Scientist: The target is the condensin complex subunit 1 C-terminal domain-containing protein of Thermococcus paralvinellae: MIFPFLLVFSRTDVVIDRDGIRKDLKGWNFQDVIKIASQYEKGFRVLVELLDDYDSTVRKNALYVIQDLIKENLIDGKRLKLALEKIIKLADDPDESVSLRAIETLNLILEKVELDPESYEMVTNALMKIVKSGKARFERIRS

The starting design is a 63-residue minibinder: MSEERRRAFELLREFIRFLRVLARKDPRKYELFKEAVREPLRGGDEEFRRFFEEMVRRIEAEA

Computed backbone of the complex, before any changes:
Amino acid sequence: MIFPFLLVFSRTDVVIDRDGIRKDLKGWNFQDVIKIASQYEKGFRVLVELLDDYDSTVRKNALYVIQDLIKENLIDGKRLKLALEKIIKLADDPDESVSLRAIETLNLILEKVELDPESYEMVTNALMKIVKSGKARFERIRS
Amino acid sequence: MSEERRRAFELLREFIRFLRVLARKDPRKYELFKEAVREPLRGGDEEFRRFFEEMVRRIEAEA
């Protein structure tokens, strides 16, 4: 073990290992990601960037970590605001597992997170648009 | 149940979850969203509509 306090005092910023976070998401190892994203804004910003990853497993699992942060009361509306536009974008993701998880995430946000009025309207408008675009899905499921 | 049908029910459950939140937090948006969900269901399998209407009935009974 190195001197943790020495490393902190010798640097202006805490070093966040983006490749380590991505590897953990891809490998379904979430505990360290949850901890880093809850403790450091820069850690959460990396998680938000990974919502745009080319690998659908990484995108889907980034959403899972965000859901867990919400369920465990480890994130507030101010920090979560950084992710809202990307989560809304993911509701139209070509991977249906990603898009459904994004919709689940928006619902969880609305249910559990205190949002400012702008964010509240952004989320509710996104969900309304998703509802209105859903007509073809229910119609093609005729038996 | 086909995979596509299962996914459609999962999506409908999410819309109903959203309605439940709105019923508590924002009755005006609740009414607007309820009608917005109802409209796409009119053209589809009756099972989706029956499920939706039963869940709406339960939400409103809780109010």
């Amino acid at each position: 073990m190195i001197f943790p306090f020495l490393l902190v005092f010798s640097r202006t910023d805490v070093v966040i290992d983006r490749d380590g976070i991505r590897k953990d998401l891809k490998g379904w190892n979430f505990q360290d990601v949850i901890k880093i994203a809850s403790q450091y804004e820069k850690g959460f910003r990396v998680l938000v960037e990974l919502l745009d990853d080319y690998d659908s497993t990484v995108r889907k699992n980034a959403l899972y970590v965000i859901q867990d942060l919400i369920k465990e009361n480890l994130i507030d509306g101010k920090r979560l605001k950084l992710a809202l536009e990307k989560i809304i974008k993911l509701a139209d993701d070509p991977d249906e597992s990603v898009s459904l998880r994004a919709i689940e995430t928006l619902n969880l946000i609305l249910e559990k997170v205190e949002l400012d009025p702008e964010s509240y309207e952004m989320v509710t408008n996104a969900l309304m648009k998703i509802v209105k675009s859903g007509k073809a899905r229910f119609e093609r499921i005729r038996s | 149940m086909s995979e596509e049908r299962r996914r459609a029910f999962e999506l409908l459950r999410e819309f109903i979850r959203f309605l439940r939140v709105l019923a508590r937090k924002d009755p005006r948006k609740y009414e607007l969203f309820k009608e917005a969900v109802r409209e796409p269901l009119r053209g589809g399998d009756e099972e989706f509509r029956r499920f939706f209407e039963e869940m709406v009935r339960r939400i409103e009974a809780e109010a």

Where do they meet?

Colleague: The binder's three helices meet a mostly helical surface running from target E96 to S143, so residues numbered 96 and above are the target's. Hydrophobic L110, L127, M128, V131 and F138 lie among charged residues such as E104, E111 and K135. Every structure and outcome here is computed, and none is measured. Each trial is compared with the parent sequence, the best design so far.

Scientist: Does D45->E, in a binder loop, bind less well than the parent sequence?

Colleague: Yes, less well, as predicted. D45 only grazes F138, I141 and S143. The longer glutamate forms a salt bridge with K135, but the binder shifts and R7 loses its bridge with E96, which may offset the gain.

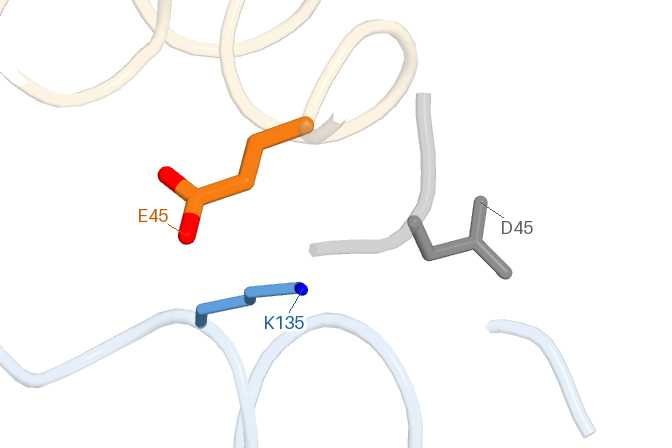
D45->E near target K135, with the old binder overlaid on the new pose; old side chains are gray, new ones orange and target residues blue. Dashes in these pictures mark polar contacts in a single prediction; a bond that most other predictions lack is treated as absent in the text.

Scientist: With E14->D in helix 1, is binding tightened or loosened?

Colleague: Loosened, in the model. E14 lies against I103 and E104 and hydrogen-bonds to N107. Aspartate, probably too short, loses I103 and bonds to N107 only through backbone, while still putting negative charge beside E104.

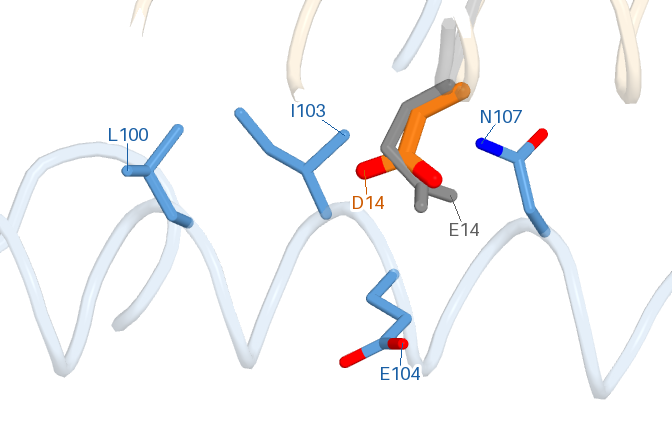
E14->D with target L100, I103, E104 and N107.

Scientist: Is binding worse or better with K29->E, in helix 2?

Colleague: Neither; it is predicted to be about unchanged. Lysine rests on Y120 and T124 and pairs with E121, whereas glutamate merely brushes M128. That salt bridge seems dispensable.

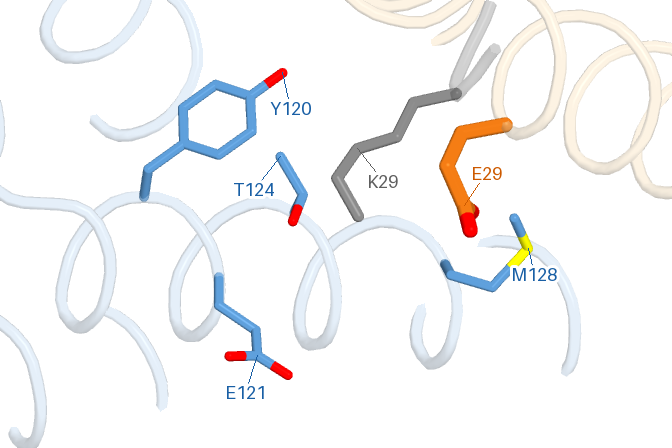
K29->E with target Y120, E121, T124 and M128.

Scientist: Is R7->K, in helix 1, enhancing, neutral or detrimental?

Colleague: Neutral for predicted affinity. Both long, positive side chains lie against E96 and form a salt bridge with it.

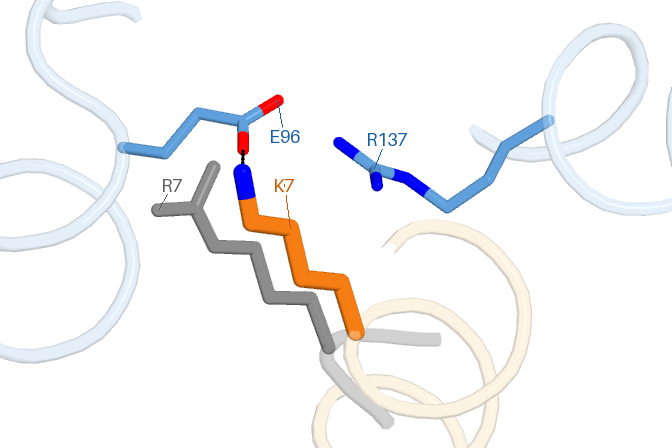
R7->K with target E96 and R137.

Scientist: Does F18->R, in helix 1, weaken binding?

Colleague: Yes, the prediction is far worse. Phenylalanine nestles against N107, L110 and L127; with arginine, no reliable pose emerges. Burying a charge among those leucines is probably costly.

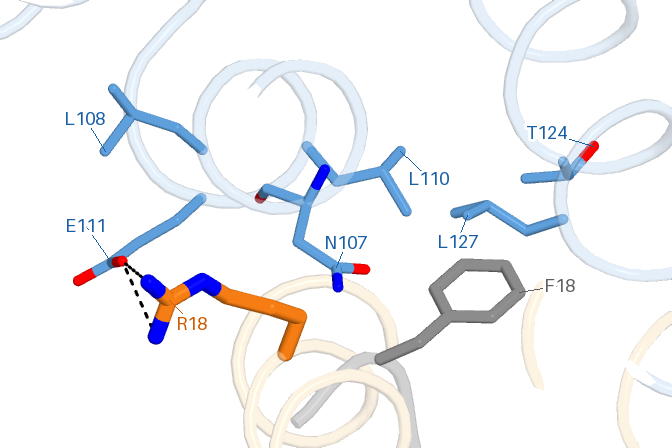
F18->R with target N107, L110, L127 and neighbours.

Scientist: Does E10->L/D45->L, in helix 1 and the loop, tighten or loosen it?

Colleague: It loosens modelled binding. Position 10 touches L100 either way, while L45 settles against K135 and E139. The binder shifts, and E4 and R5 leave I141, as with D45->E. Neither replacement can be blamed alone.

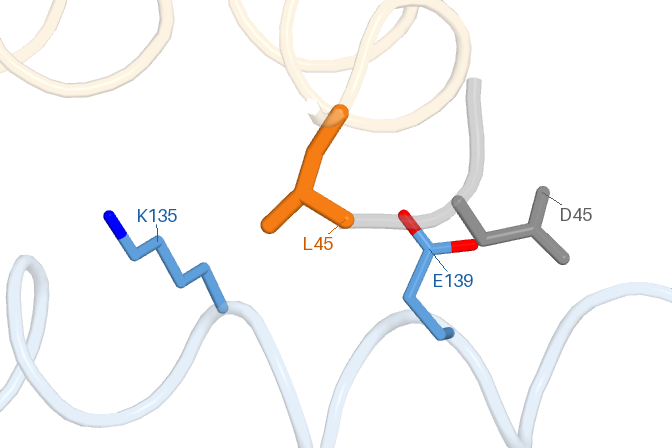
D45->L near target K135 and E139, with the old binder overlaid on the new pose.

Scientist: Worse or better with E14->F?

Colleague: Predicted binding is much the same. The ring keeps I103 and E104 and adds L100, but gives up the side-chain hydrogen bond to N107. Set beside aspartate, this suggests that reaching I103 matters more than charge.

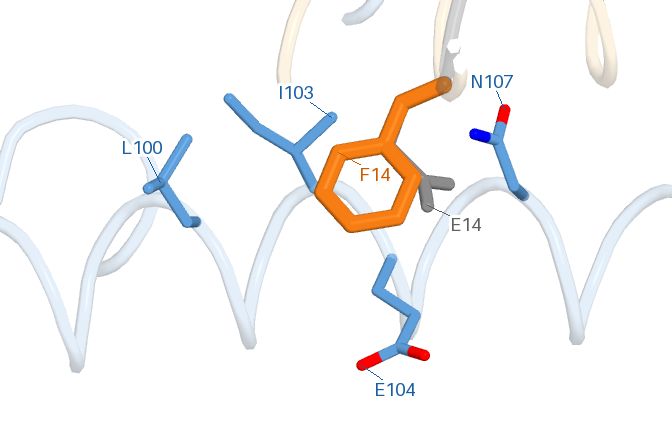
E14->F with target L100, I103, E104 and N107.

Scientist: How would you classify K29->F?

Colleague: Strongly detrimental in the prediction. Lysine's contacts with Y120, E121 and T124 give way to no dependable pose. Since glutamate is tolerated, the rigid, nonpolar ring is a likelier problem than the lost salt bridge.

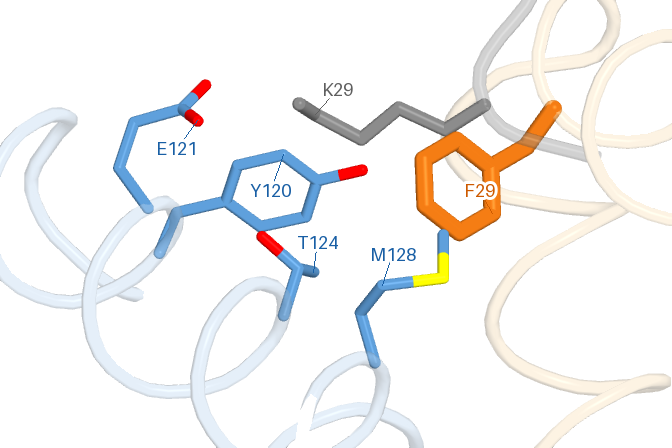
K29->F overlaid on the parent's pose, with target Y120, E121, T124 and M128.

Scientist: Does L22->K, in helix 1, bind less well?

Colleague: Yes, far less well, by prediction. L22 hardly reaches L110 and Y120, yet with lysine the binder finds no convincing placement. The contacts don't explain this; perhaps leucine supports the binder's own fold.

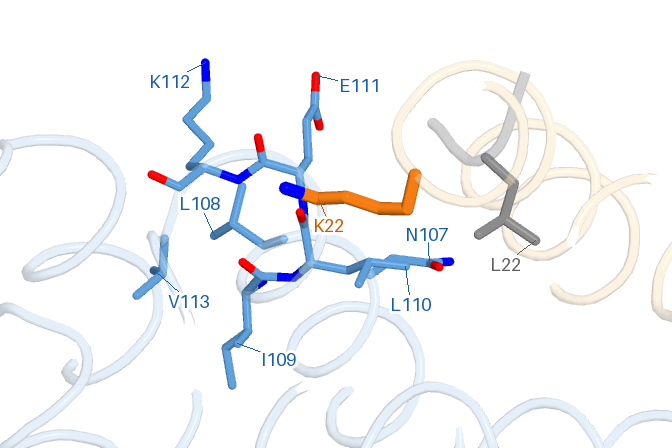
L22->K overlaid on the parent's pose, with target N107 through V113.

Scientist: Tightened or loosened with L12->F, in helix 1?

Colleague: Tightened, according to the model. Both residues lie against F138, and an aromatic ring may cover it better. Elsewhere, R17 gains a salt bridge with E111 and F18 reaches M128, so the benefit could be indirect. This becomes the parent sequence.

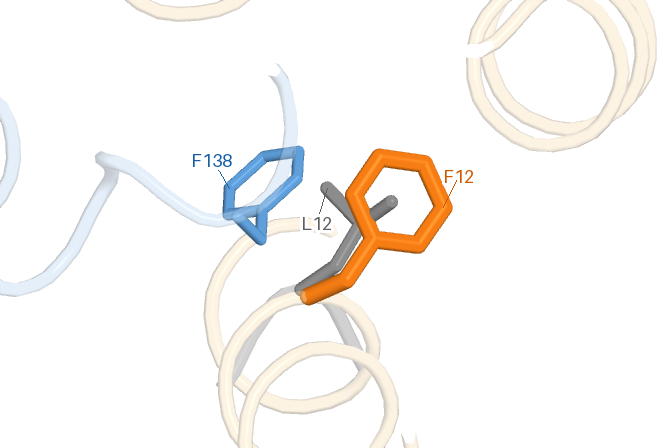
L12->F with target F138.

Scientist: Is binding worse or better with P40->S, in helix 2?

Colleague: Neither, as computed. In this parent, proline has no consistent target contact. Serine touches K135, but D26 loses its hydrogen bond to Y120, perhaps an even trade. The parent sequence stays.

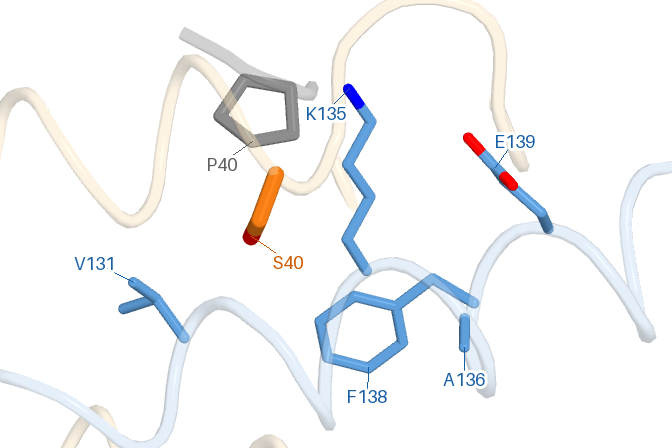
P40->S with target V131, K135, A136, F138 and E139.

Scientist: What is the effect of F18->L/V21->I, both in helix 1?

Colleague: Enhancing, for predicted affinity. F18 spans L110, T124, L127 and M128, while the smaller leucine keeps only L127. Isoleucine extends valine's contact with L110 to N107 and E111, and K25 gains a hydrogen bond to E111's backbone. The pair may fit more snugly, though neither earns the credit alone. Both join the parent sequence.

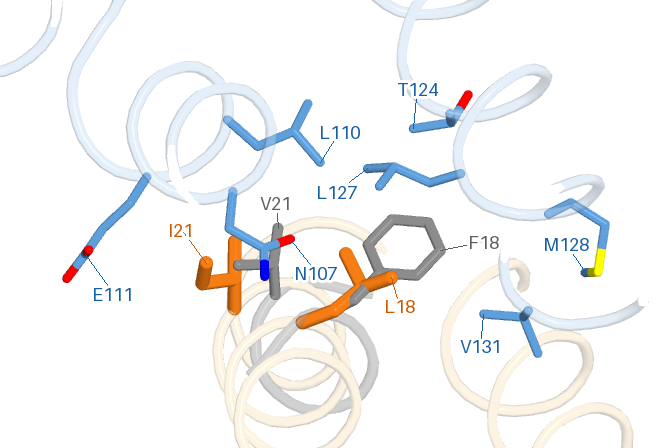
F18->L/V21->I with target N107, L110, E111, T124, L127, M128 and V131.

Scientist: Does K25->P, late in helix 1, weaken binding?

Colleague: Yes, the predicted loss is large. Lysine hydrogen-bonds to the backbone of L110 and E111, while proline makes no lasting contact. It cannot donate such bonds and may also distort the helix.

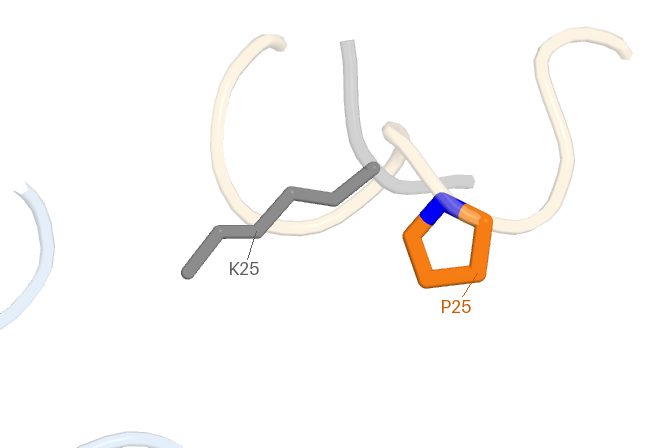
K25->P, with the old binder overlaid on the new pose and no target residue near enough to draw.

Scientist: On the current parent sequence, does P40->S tighten or loosen binding?

Colleague: It tightens predicted binding. Proline and serine both touch K135 here, while elsewhere A8 gains R137, L11 moves from R137 to F138, and L22 meets L110. Removing proline may let helix 2 settle, an effect that apparently depends on the residues at 18 and 21. S40 is carried forward.

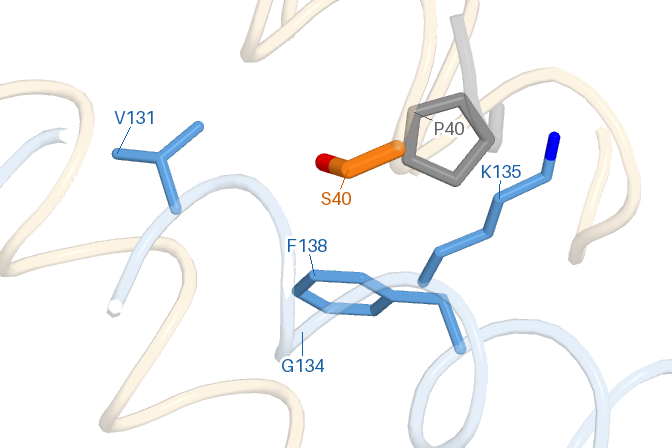
P40->S with target V131, G134, K135 and F138.

Scientist: Worse or better with F12->L/E14->Q?

Colleague: Neither, in the prediction. Leucine still touches F138. Glutamine keeps glutamate's contacts with I103, E104 and N107 and removes the like charge beside E104. That relief might offset losing the ring, but the pair leaves this unresolved. The parent sequence stays.

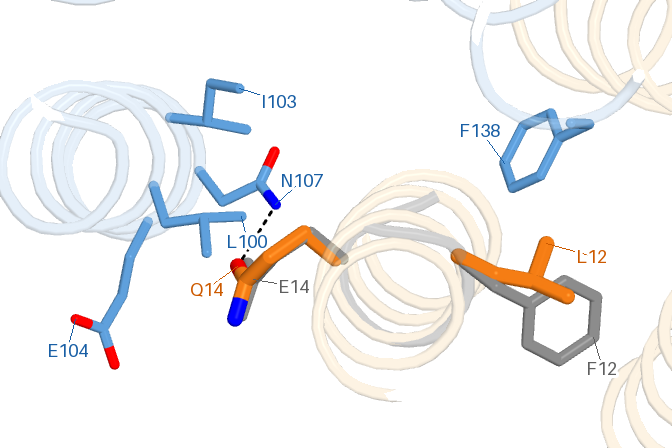
F12->L/E14->Q with target L100, I103, E104, N107 and F138.

Scientist: And how would you classify F15->Y, in helix 1?

Colleague: Neutral for computed affinity. Phenylalanine sits against I130, V131 and F138. Tyrosine loses I130 but hydrogen-bonds to V131's backbone, seemingly a fair exchange, so F15 remains.

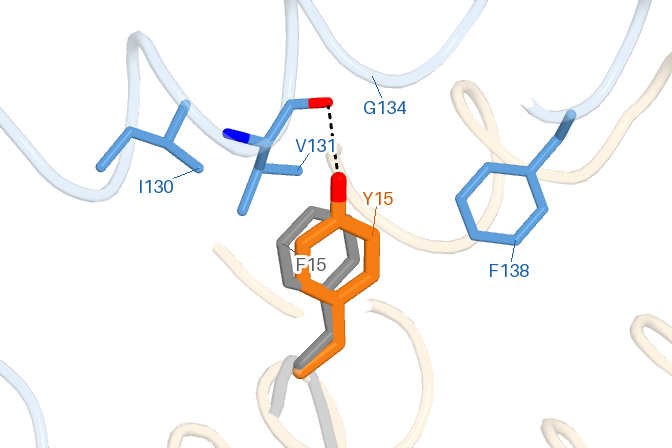
F15->Y with target I130, V131, G134 and F138.

Scientist: Which design is best overall?

Colleague: The one carrying L12->F/F18->L/V21->I/P40->S, predicted to bind far better than the start: MSEERRRAFELFREFIRLLRILARKDPRKYELFKEAVRESLRGGDEEFRRFFEEMVRRIEAEA

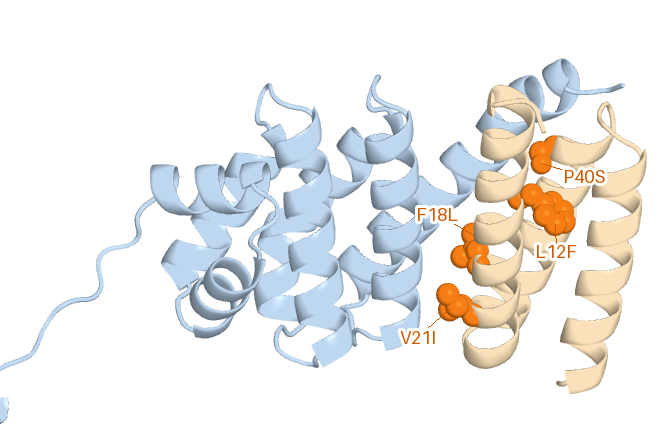
The final complex, with the target pale blue, the binder pale orange and side chains that differ from the start as orange spheres.

Scientist: What does this target want from a binder?

Colleague: The predictions favor a hydrophobic centre: F12 against F138, phenylalanine or tyrosine at 15 against V131 and F138, and L18 with I21 over L127 and L110. F33, unchanged throughout, covers T124, L127, M128 and V131. Around that centre, they favor K25 bonding to the backbone of L110 and E111, a side chain at 14 long enough to reach I103, and serine at 40 in this final setting. Arginine or lysine serves at 7 opposite E96, and lysine or glutamate at 29.

They disfavor positive charge at 18 or 22, proline at 25, phenylalanine at 29 and aspartate at 14. Both trials that replace D45 shift the binder and lower predicted affinity, so aspartate is the safer choice there.